# A helical minibinder at the loops of a metal-sulfur cluster assembly factor

A loop tryptophan, flanked in sequence by an arginine and an aspartate, is the most distinctive residue of this site on a metal-sulfur cluster assembly factor from Chloroflexota. The loops around it mix nonpolar side chains, charges and backbone groups available for hydrogen bonding. The binder is a three-helix protein of 80 residues. All structures and binding effects described here are computed, not measured.

Target sequence: MSDTQPVFLEEDLQRVWDALKEVYDPEIGISVVDLGLVRKIEEVEGELHITMILTAPFCPLAGMIMEQARAAAQAVIDRPVRVTLGTERWDPSMMAAEERQRLGFG

Starting binder: PLEELLREFEELYDELERLGLADDAAEFYRETLDSYLDRIERMEAEGASEEAIREMKREAEEALQQMIWILMILIRKARN

Folding the sequences together gives this model.
Amino acid sequence: MSDTQPVFLEEDLQRVWDALKEVYDPEIGISVVDLGLVRKIEEVEGELHITMILTAPFCPLAGMIMEQARAAAQAVIDRPVRVTLGTERWDPSMMAAEERQRLGFG
Amino acid sequence: PLEELLREFEELYDELERLGLADDAAEFYRETLDSYLDRIERMEAEGASEEAIREMKREAEEALQQMIWILMILIRKARN
């Protein structure tokens, strides 16, 4: 069996990124992608692993946001999807440039 | 700079209240801040090492900075 990987993964990744752009932080009302909360998407042993962070420690909605992201990604890819919490501390420099500028963070 | 961050948080929280935007999540942030301050006060009263107290203050400052950024976003979105 061939180990041809990059072409299929790139198209799958684009569909996943597009799906995640429609997942919104319910308090802030900005996409988790535009906030920079999606830190890494990678394939590990046939599964899609998404690493996310949160804008604040101990967010009471963390489980809901992560499950919404998992479900959105799962809807556009036929591999098992796992979402895990990363260890990076969020800051405004992680936001998409347009959102960061619109909100006055430079 | 913990004292400066506390002042900034209080000003932003007061602004959120004036705008009618201080919801349950904003109240959770204030309670979290109070918990950090209580913990630091207890460590000082119990004679914890200076290193332990500095580490707890650093953790509080990092959390406080993130909460400040969130409050700033909420206020600035309300103006758009």
């Amino acid at each position: 069996m061939s180990d041809t990987q990059p072409v299929f993964l790139e198209e799958d990744l684009q569909r996943v990124w597009d799906a995640l752009k429609e997942v919104y932080d319910p308090e802030i009302g900005i996409s988790v992608v535009d906030l920079g909360l999606v830190r890494k998407i990678e394939e590990v042993e046939g599964e899609l692993h998404i690493t996310m962070i949160l804008t604040a420690p101990f967010c009471p909605l963390a489980g809901m946001i992560m499950e919404q992201a998992r479900a959105a990604a799962q809807a556009v890819i036929d591999r098992p999807v796992r979402v895990t919490l990363g260890t990076e501390r969020w800051d405004p420099s992680m936001m998409a440039a347009e959102e960061r500028q619109r909100l006055g963070f430079g | 700079p913990l004292e400066e961050l506390l002042r900034e948080f209080e000003e932003l929280y007061d602004e959120l209240e004036r705008l009618g935007l201080a919801d349950d999540a904003a109240e959770f942030y204030r309670e979290t801040l109070d918990s950090y301050l209580d913990r630091i006060e207890r460590m000082e009263a119990e004679g914890a090492s200076e290193e332990a107290i500095r580490e707890m203050k650093r953790e509080a400052e990092e959390a406080l900075q993130q909460m400040i950024w969130i409050l700033m976003i909420l206020i600035r979105k309300a103006r758009n």

Each trial alters the working design, the best binder found up to that point.

## The third helix and the tryptophan loop

The first trial, E62D+Q66K+I73M, lies along the binder's third helix. Glu62 forms a salt bridge with target Arg89, Gln66 hydrogen-bonds to that arginine and the backbone of target Trp90, and Ile73 rests against target Trp90, Leu103 and Phe105. It is through these changes that the binder is modified, and its predicted affinity falls sharply. No reliable bound arrangement emerges. A shorter acid may fail to reach the arginine and a lysine may repel it, but the effects cannot be separated.

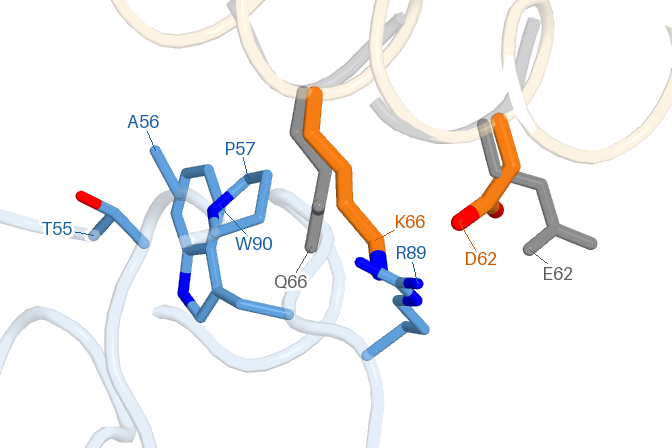
Q66K+E62D laid onto the earlier design's pose near target Arg89 and Trp90, with old side chains gray, new ones orange and target residues blue. Dashes in these pictures mark polar contacts in a single prediction; the text goes by what most predictions agree on, which may be fewer bonds.

In Y36M+A63W+W69R, only binder Trp69 starts with steady contacts, lying against target Trp90, Asp91, Pro92 and Phe105. The combination badly hurts predicted binding and leaves the binder's placement uncertain. Exchanging a broad aromatic surface for a flexible, charged chain is a plausible cause, though the added bulk at binder position 63 could also interfere.

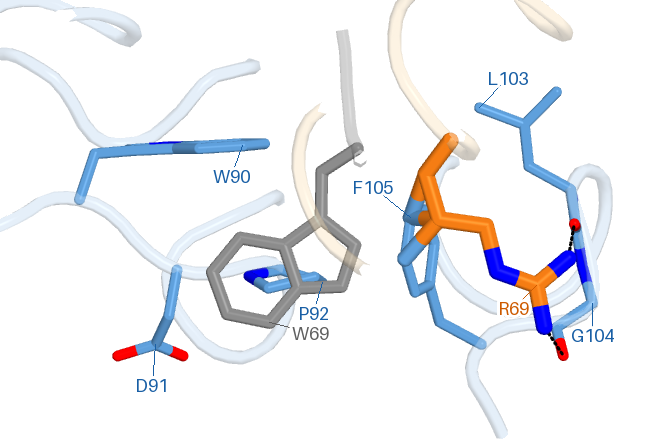
W69R beside target Trp90, Asp91, Pro92 and Phe105.

Consider I70H+L74G, where binder Ile70 meets target Thr55 and Ala56, and Leu74 only grazes target Glu27 and Ile28. The pair is predicted to worsen binding greatly, and no dependable complex forms in the model. Histidine brings polarity to a nonpolar contact, while glycine may loosen the helix. The starting binder remains the working design.

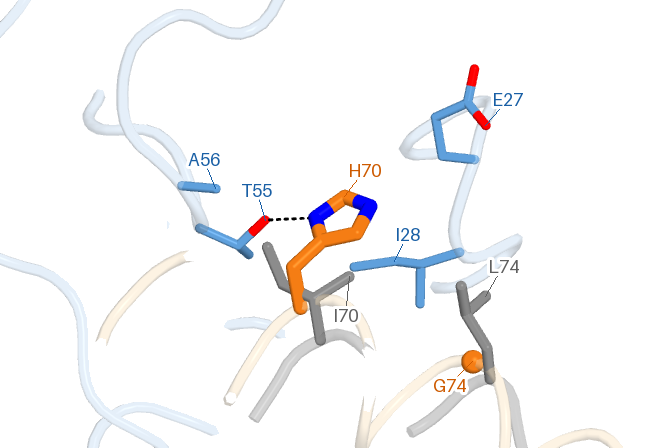
I70H+L74G beside target Glu27, Ile28, Thr55 and Ala56.

## The charged residues and the backbone around them

Y29H+E62I+N80Q involves charged residues across the site. Tyr29, on the binder's second helix, hydrogen-bonds to target Glu27, Glu62 pairs with target Arg89, and the terminal Asn80 hardly reaches target Arg102 and Leu103. With these changes predicted affinity rises, and the variant becomes the working design.

His29 keeps the bond to target Glu27, and Ile62 lies against target Arg89, so the salt bridge appears dispensable. Gln80, a methylene longer than asparagine, hydrogen-bonds to both the side chain and backbone of target Arg102. Binder Ala63 and Gln66 also gain contact with target Pro57 and Ala56, respectively. The extra reach at the terminus may contribute, although no change is tested alone.

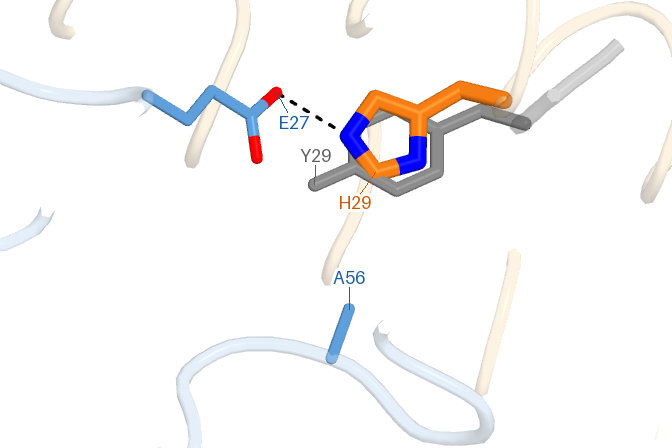
Y29H beside target Glu27 and Ala56.

W69N+R76Y replaces the binder tryptophan that covers target Trp90 through Pro92, along with Arg76, which hydrogen-bonds to the backbone of target Leu103 and Gly104. The change severely hurts modelled binding and is dropped. The binder has no well-defined position, perhaps because asparagine cannot cover the same surface and tyrosine cannot reproduce arginine's spread of hydrogen-bond donors.

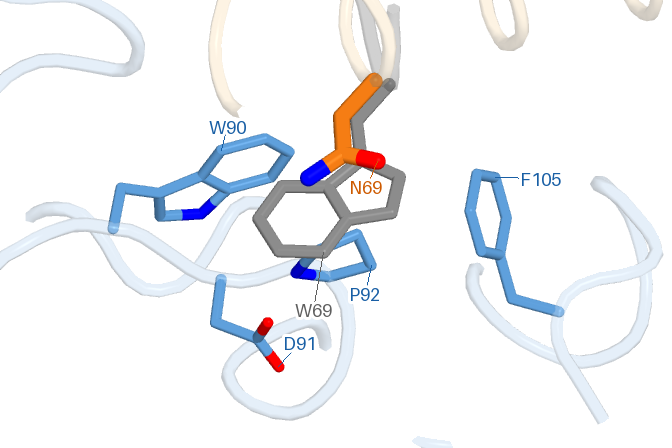
W69N beside target Trp90, Asp91, Pro92 and Phe105.

Take I62F+Q66E+Q80N. Binder Ile62 touches target Arg89, Gln66 bonds to the backbone of target Trp90, and Gln80 holds target Arg102. This set is expected to weaken binding greatly. Phe62 still meets its arginine, but Glu66 loses the backbone bond, and Asn80 bonds only to the backbone of target Arg102. Glutamate lacks glutamine's amide donor and asparagine has less reach, which could explain both losses.

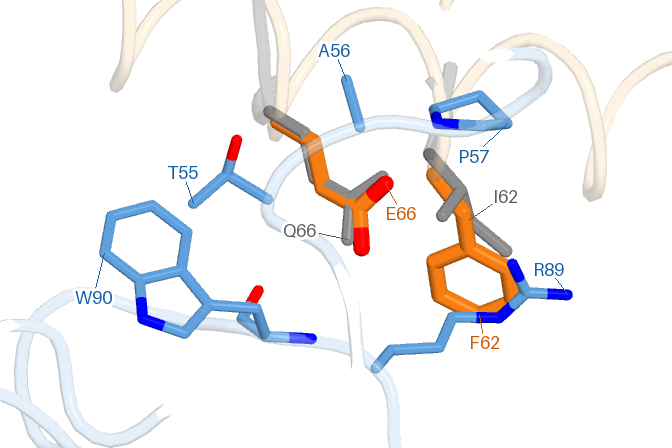
Q66E+I62F beside target Ala56, Arg89 and Trp90.

## The glutamate loop and its surroundings

A25G+L74F alters binder Ala25, which sits against target Glu27, and Leu74, at the fringe of target Glu27 and Ile28. Through this pair, computed affinity falls. Phe74 engages both target residues, but Gly25 almost loses touch with the glutamate, and binder Ile70 loses its contact with target Ile28. The ring may gain its place at a neighbour's expense, and glycine may destabilize the second helix.

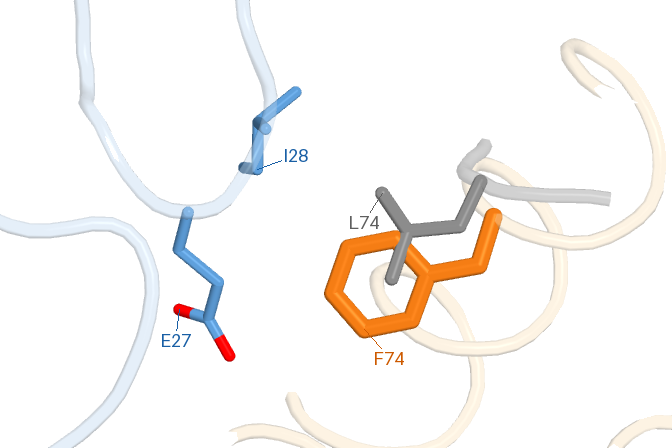
L74F beside target Glu27 and Ile28.

Q66W+W69F+L74R changes the same peripheral leucine, together with Gln66 and Trp69, the binder's partners for target Trp90. The combination hurts predicted binding greatly, and the complex cannot be modelled with confidence. Losing the glutamine's backbone bond and shrinking the aromatic ring are both plausible causes. Any attraction between Arg74 and target Glu27 seems insufficient to compensate.

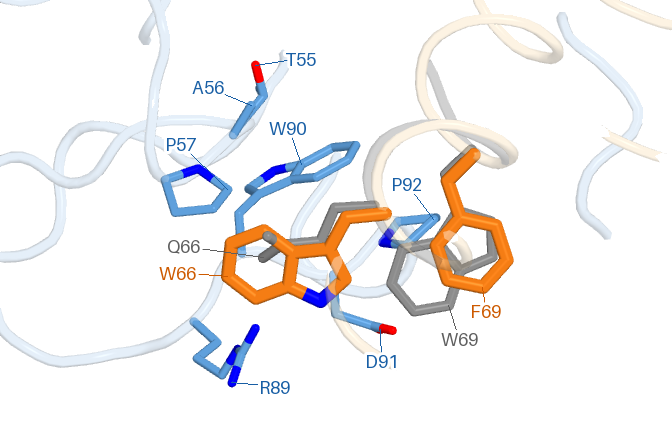
Q66W+W69F beside target Ala56, Arg89, Trp90 and Pro92.

Consider A25K+I70Y+R76Y. Binder Ala25 touches target Glu27, Ile70 fits among target Glu27, Ile28 and Thr55, and Arg76 bonds to the target backbone at Leu103 and Gly104. Modelled binding becomes far worse, again without a settled arrangement. Tyrosine may be too large for position 70. R76Y has also appeared in an earlier steep loss, though likewise with another change.

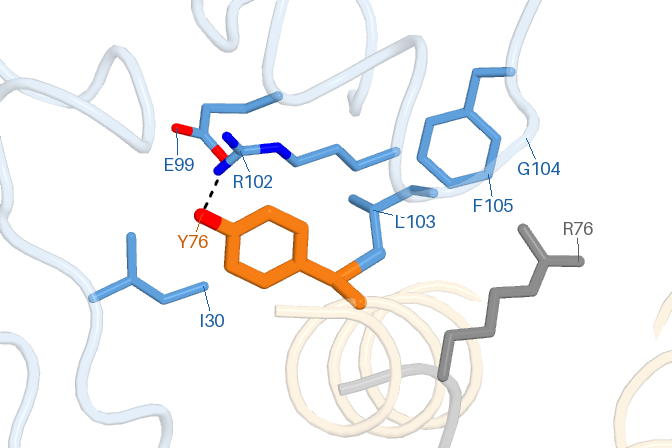
R76Y beside target Arg102, Leu103, Gly104 and Phe105.

W69M+K77L+Q80E replaces binder Trp69 on the tryptophan loop, Gln80 at target Arg102, and Lys77, which bonds to the backbone of target Ile28 and Gly29 and leans on Ile30. So modified, the binder loses much of its predicted affinity. Leu77 finds nonpolar contacts with target Ile28, Ile30 and Leu103, and Glu80 forms a salt bridge with target Arg102. However, Met69 reaches only target Pro92, the lysine's backbone bonds vanish, and binder Arg76 and Ala63 let go of target Gly104 and Pro57, respectively. The new contacts apparently do not repay these losses.

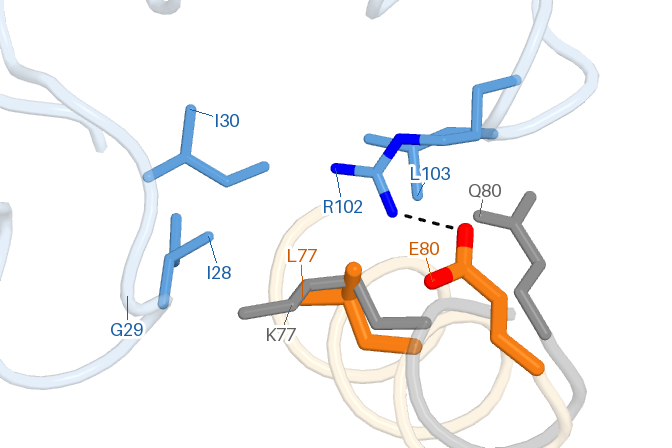
K77L+Q80E beside target Ile28, Gly29, Ile30 and Arg102.

A25L+L33R+I70V enlarges binder Ala25 beside target Glu27 and trims Ile70 beside target Glu27, Ile28 and Thr55; binder Leu33 has no lasting target contact. The change helps predicted binding, and all three substitutions enter the working design.

Leu25 now spans target Glu27 and Leu61, Val70 retains target Ile28 and Thr55, and Arg33 stays off the interface. Binder Leu74 settles against target Glu27, while Gln66 leaves target Ala56. A reasonable inference is that leucine reaches nonpolar surface that alanine cannot, while a compact branched residue suffices at position 70.

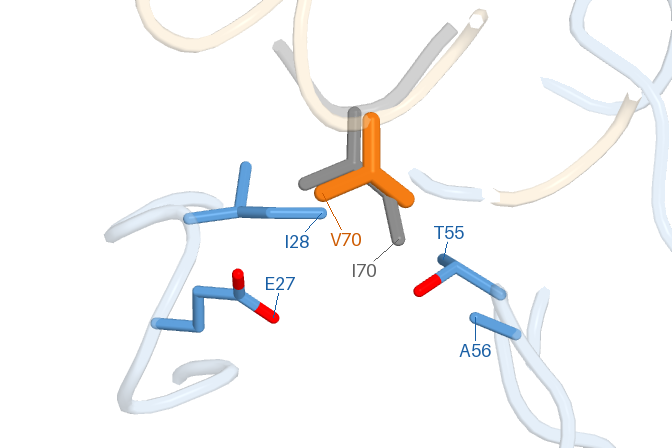
I70V beside target Glu27, Ile28, Thr55 and Ala56.

## The phenylalanine loop

Take F28Y+R39W+L74E. Binder Phe28 lies against target Phe58 and Pro60, Leu74 touches target Glu27, and Arg39 has no regular partner on the target. The set is predicted to worsen binding greatly. Tyr28 keeps the ring contacts and adds a hydrogen bond to the backbone of target Phe58, while Trp39 remains unengaged. Glu74 bonds to the backbone of target Ile28 but places its negative charge near target Glu27. That repulsion is the most evident liability, though it is not isolated.

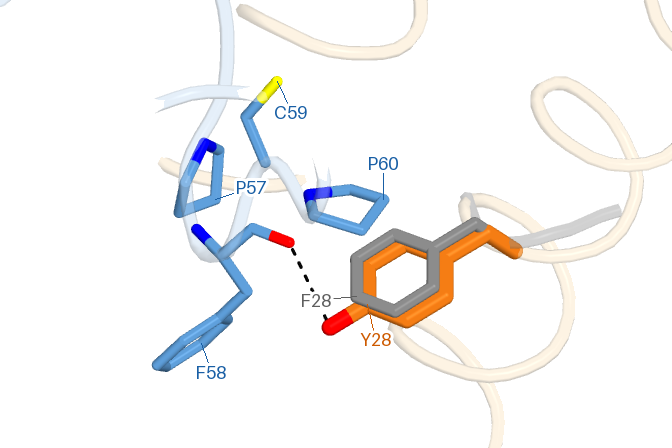
F28Y beside target Pro57, Phe58, Cys59 and Pro60.

F28H+A63G changes the same binder ring on target Phe58 and Pro60, and removes the methyl group with which Ala63 meets target Pro57. Through these changes computed affinity rises, and both are carried forward. His28 preserves the ring contacts and bonds to the backbone of target Phe58, while Gly63 only brushes target Pro57. Binder Ile73 loses target Trp90, and Lys77 loses its bond to target Gly29.

A small polar ring may suit this loop. Since tyrosine makes the same kind of bond in a much poorer variant, the bond alone does not guarantee a gain; ring size or the accompanying changes probably matter.

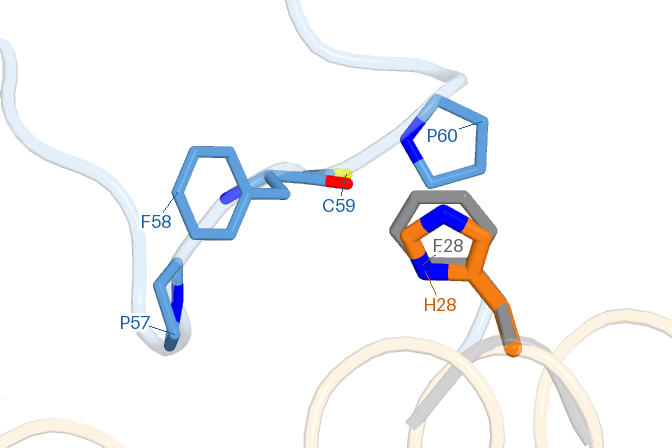
F28H beside target Pro57, Phe58, Cys59 and Pro60.

## In and around the binding face

Consider E11R+M43F+L71F, one change in each binder helix, none at a residue in steady contact with the target. It leaves predicted binding about the same and is not kept. The new side chains also stay clear of the target. Elsewhere, small shifts may offset one another: binder Met67 gains target Pro57, for example, while Leu74 loses target Glu27.

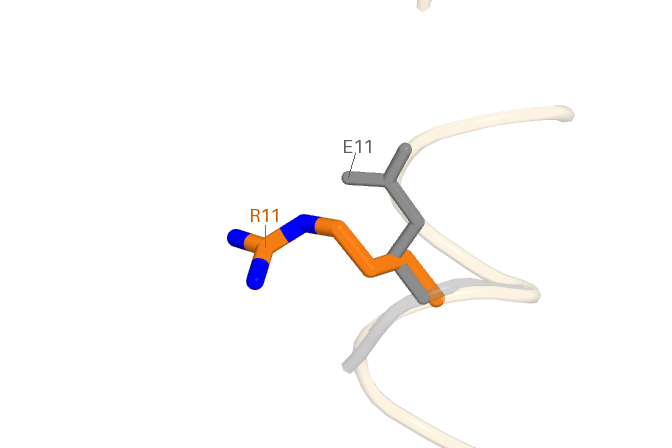
E11R on the binder, with no target residue close enough to be drawn.

T32Y+K77W puts large rings in place of binder Thr32, which touches target Phe58, and Lys77, which bonds to the backbone of target Ile28 and lies along Ile30. The change strongly hurts modelled binding. Tyr32 meets target Pro57 and Phe58, but binder Tyr36 loses its own contact with that phenylalanine. Trp77 turns to target Arg102 and Leu103, and binder Gln80 loses its bond to that arginine's side chain. The rings appear to displace established interactions.

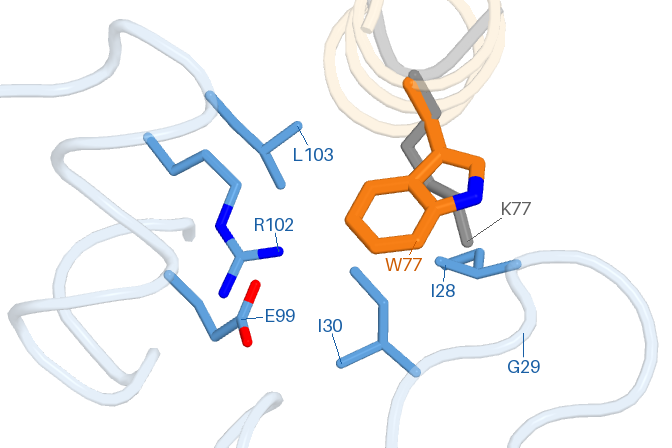
K77W beside target Ile28, Ile30, Arg102 and Leu103.

Take E27R+L71F, which alters the binder's own Glu27 and Leu71, neither in sustained contact with the target. The pair is expected to leave binding essentially alone, and the working design stands. Neither new residue engages the target, which probably explains the result. Binder Leu25, Met67 and Val70 gain contacts with target Pro60, Pro57 and Glu27, respectively, without evident benefit.

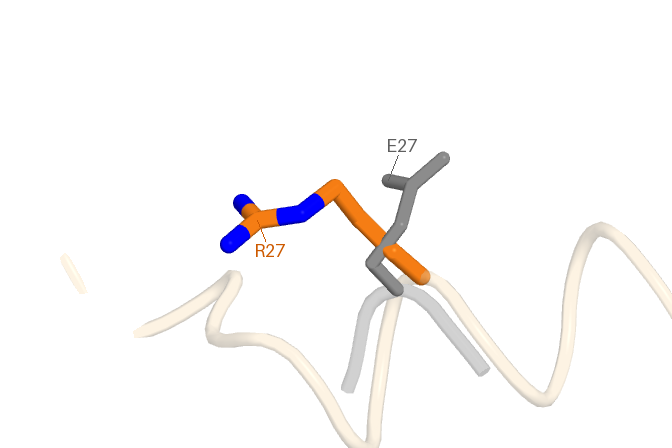
E27R on the binder, with no target residue near enough to appear.

## The interface as a whole

The best design is the one reached with F28H+A63G. It carries A25L+F28H+Y29H+L33R+E62I+A63G+I70V+N80Q, has a confidently modelled interface, and is predicted to bind far better than the starting binder.

Final binder: PLEELLREFEELYDELERLGLADDLAEHHRETRDSYLDRIERMEAEGASEEAIREMKREAEIGLQQMIWVLMILIRKARQ

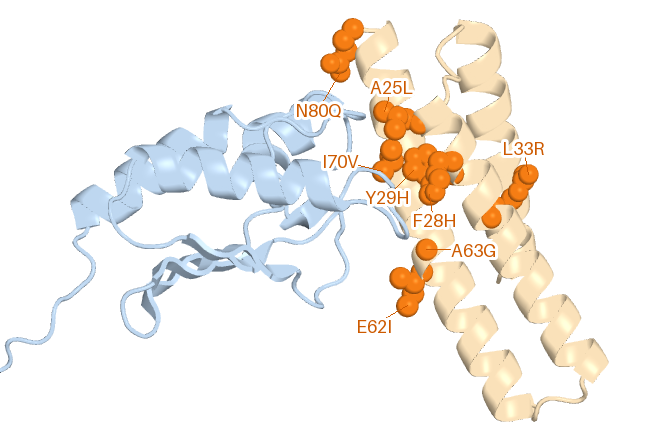
The whole final complex, with the target pale blue, the binder pale orange and side chains that differ from the start as orange spheres.

On the binder's third helix, the predictions favor the broad ring of Trp69 over target Trp90 through Pro92, with nonpolar support from Val70 at target Ile28 and Thr55, and from Met72 and Ile73 around target Phe105. Ile62 is enough beside target Arg89. They also favor long hydrogen-bond donors that reach the target backbone: Gln66 to Trp90, Arg76 to Leu103 and Gly104, Lys77 to Ile28, and the terminal Gln80 to Arg102. On the second helix, they favor Leu25 reaching target Leu61, and compact polar rings at 28 and 29 for target Phe58 and Glu27.

The predictions disfavor variants that replace binder Trp69, give up those donors, put rings at positions 70 or 77, or exchange Leu74, notably for an acid beside target Glu27. Because every trial combines changes, these preferences are inferred from patterns across variants. Their common theme is that a new contact is seldom predicted to pay when it costs the tryptophan's coverage or a donor's hold on the target backbone.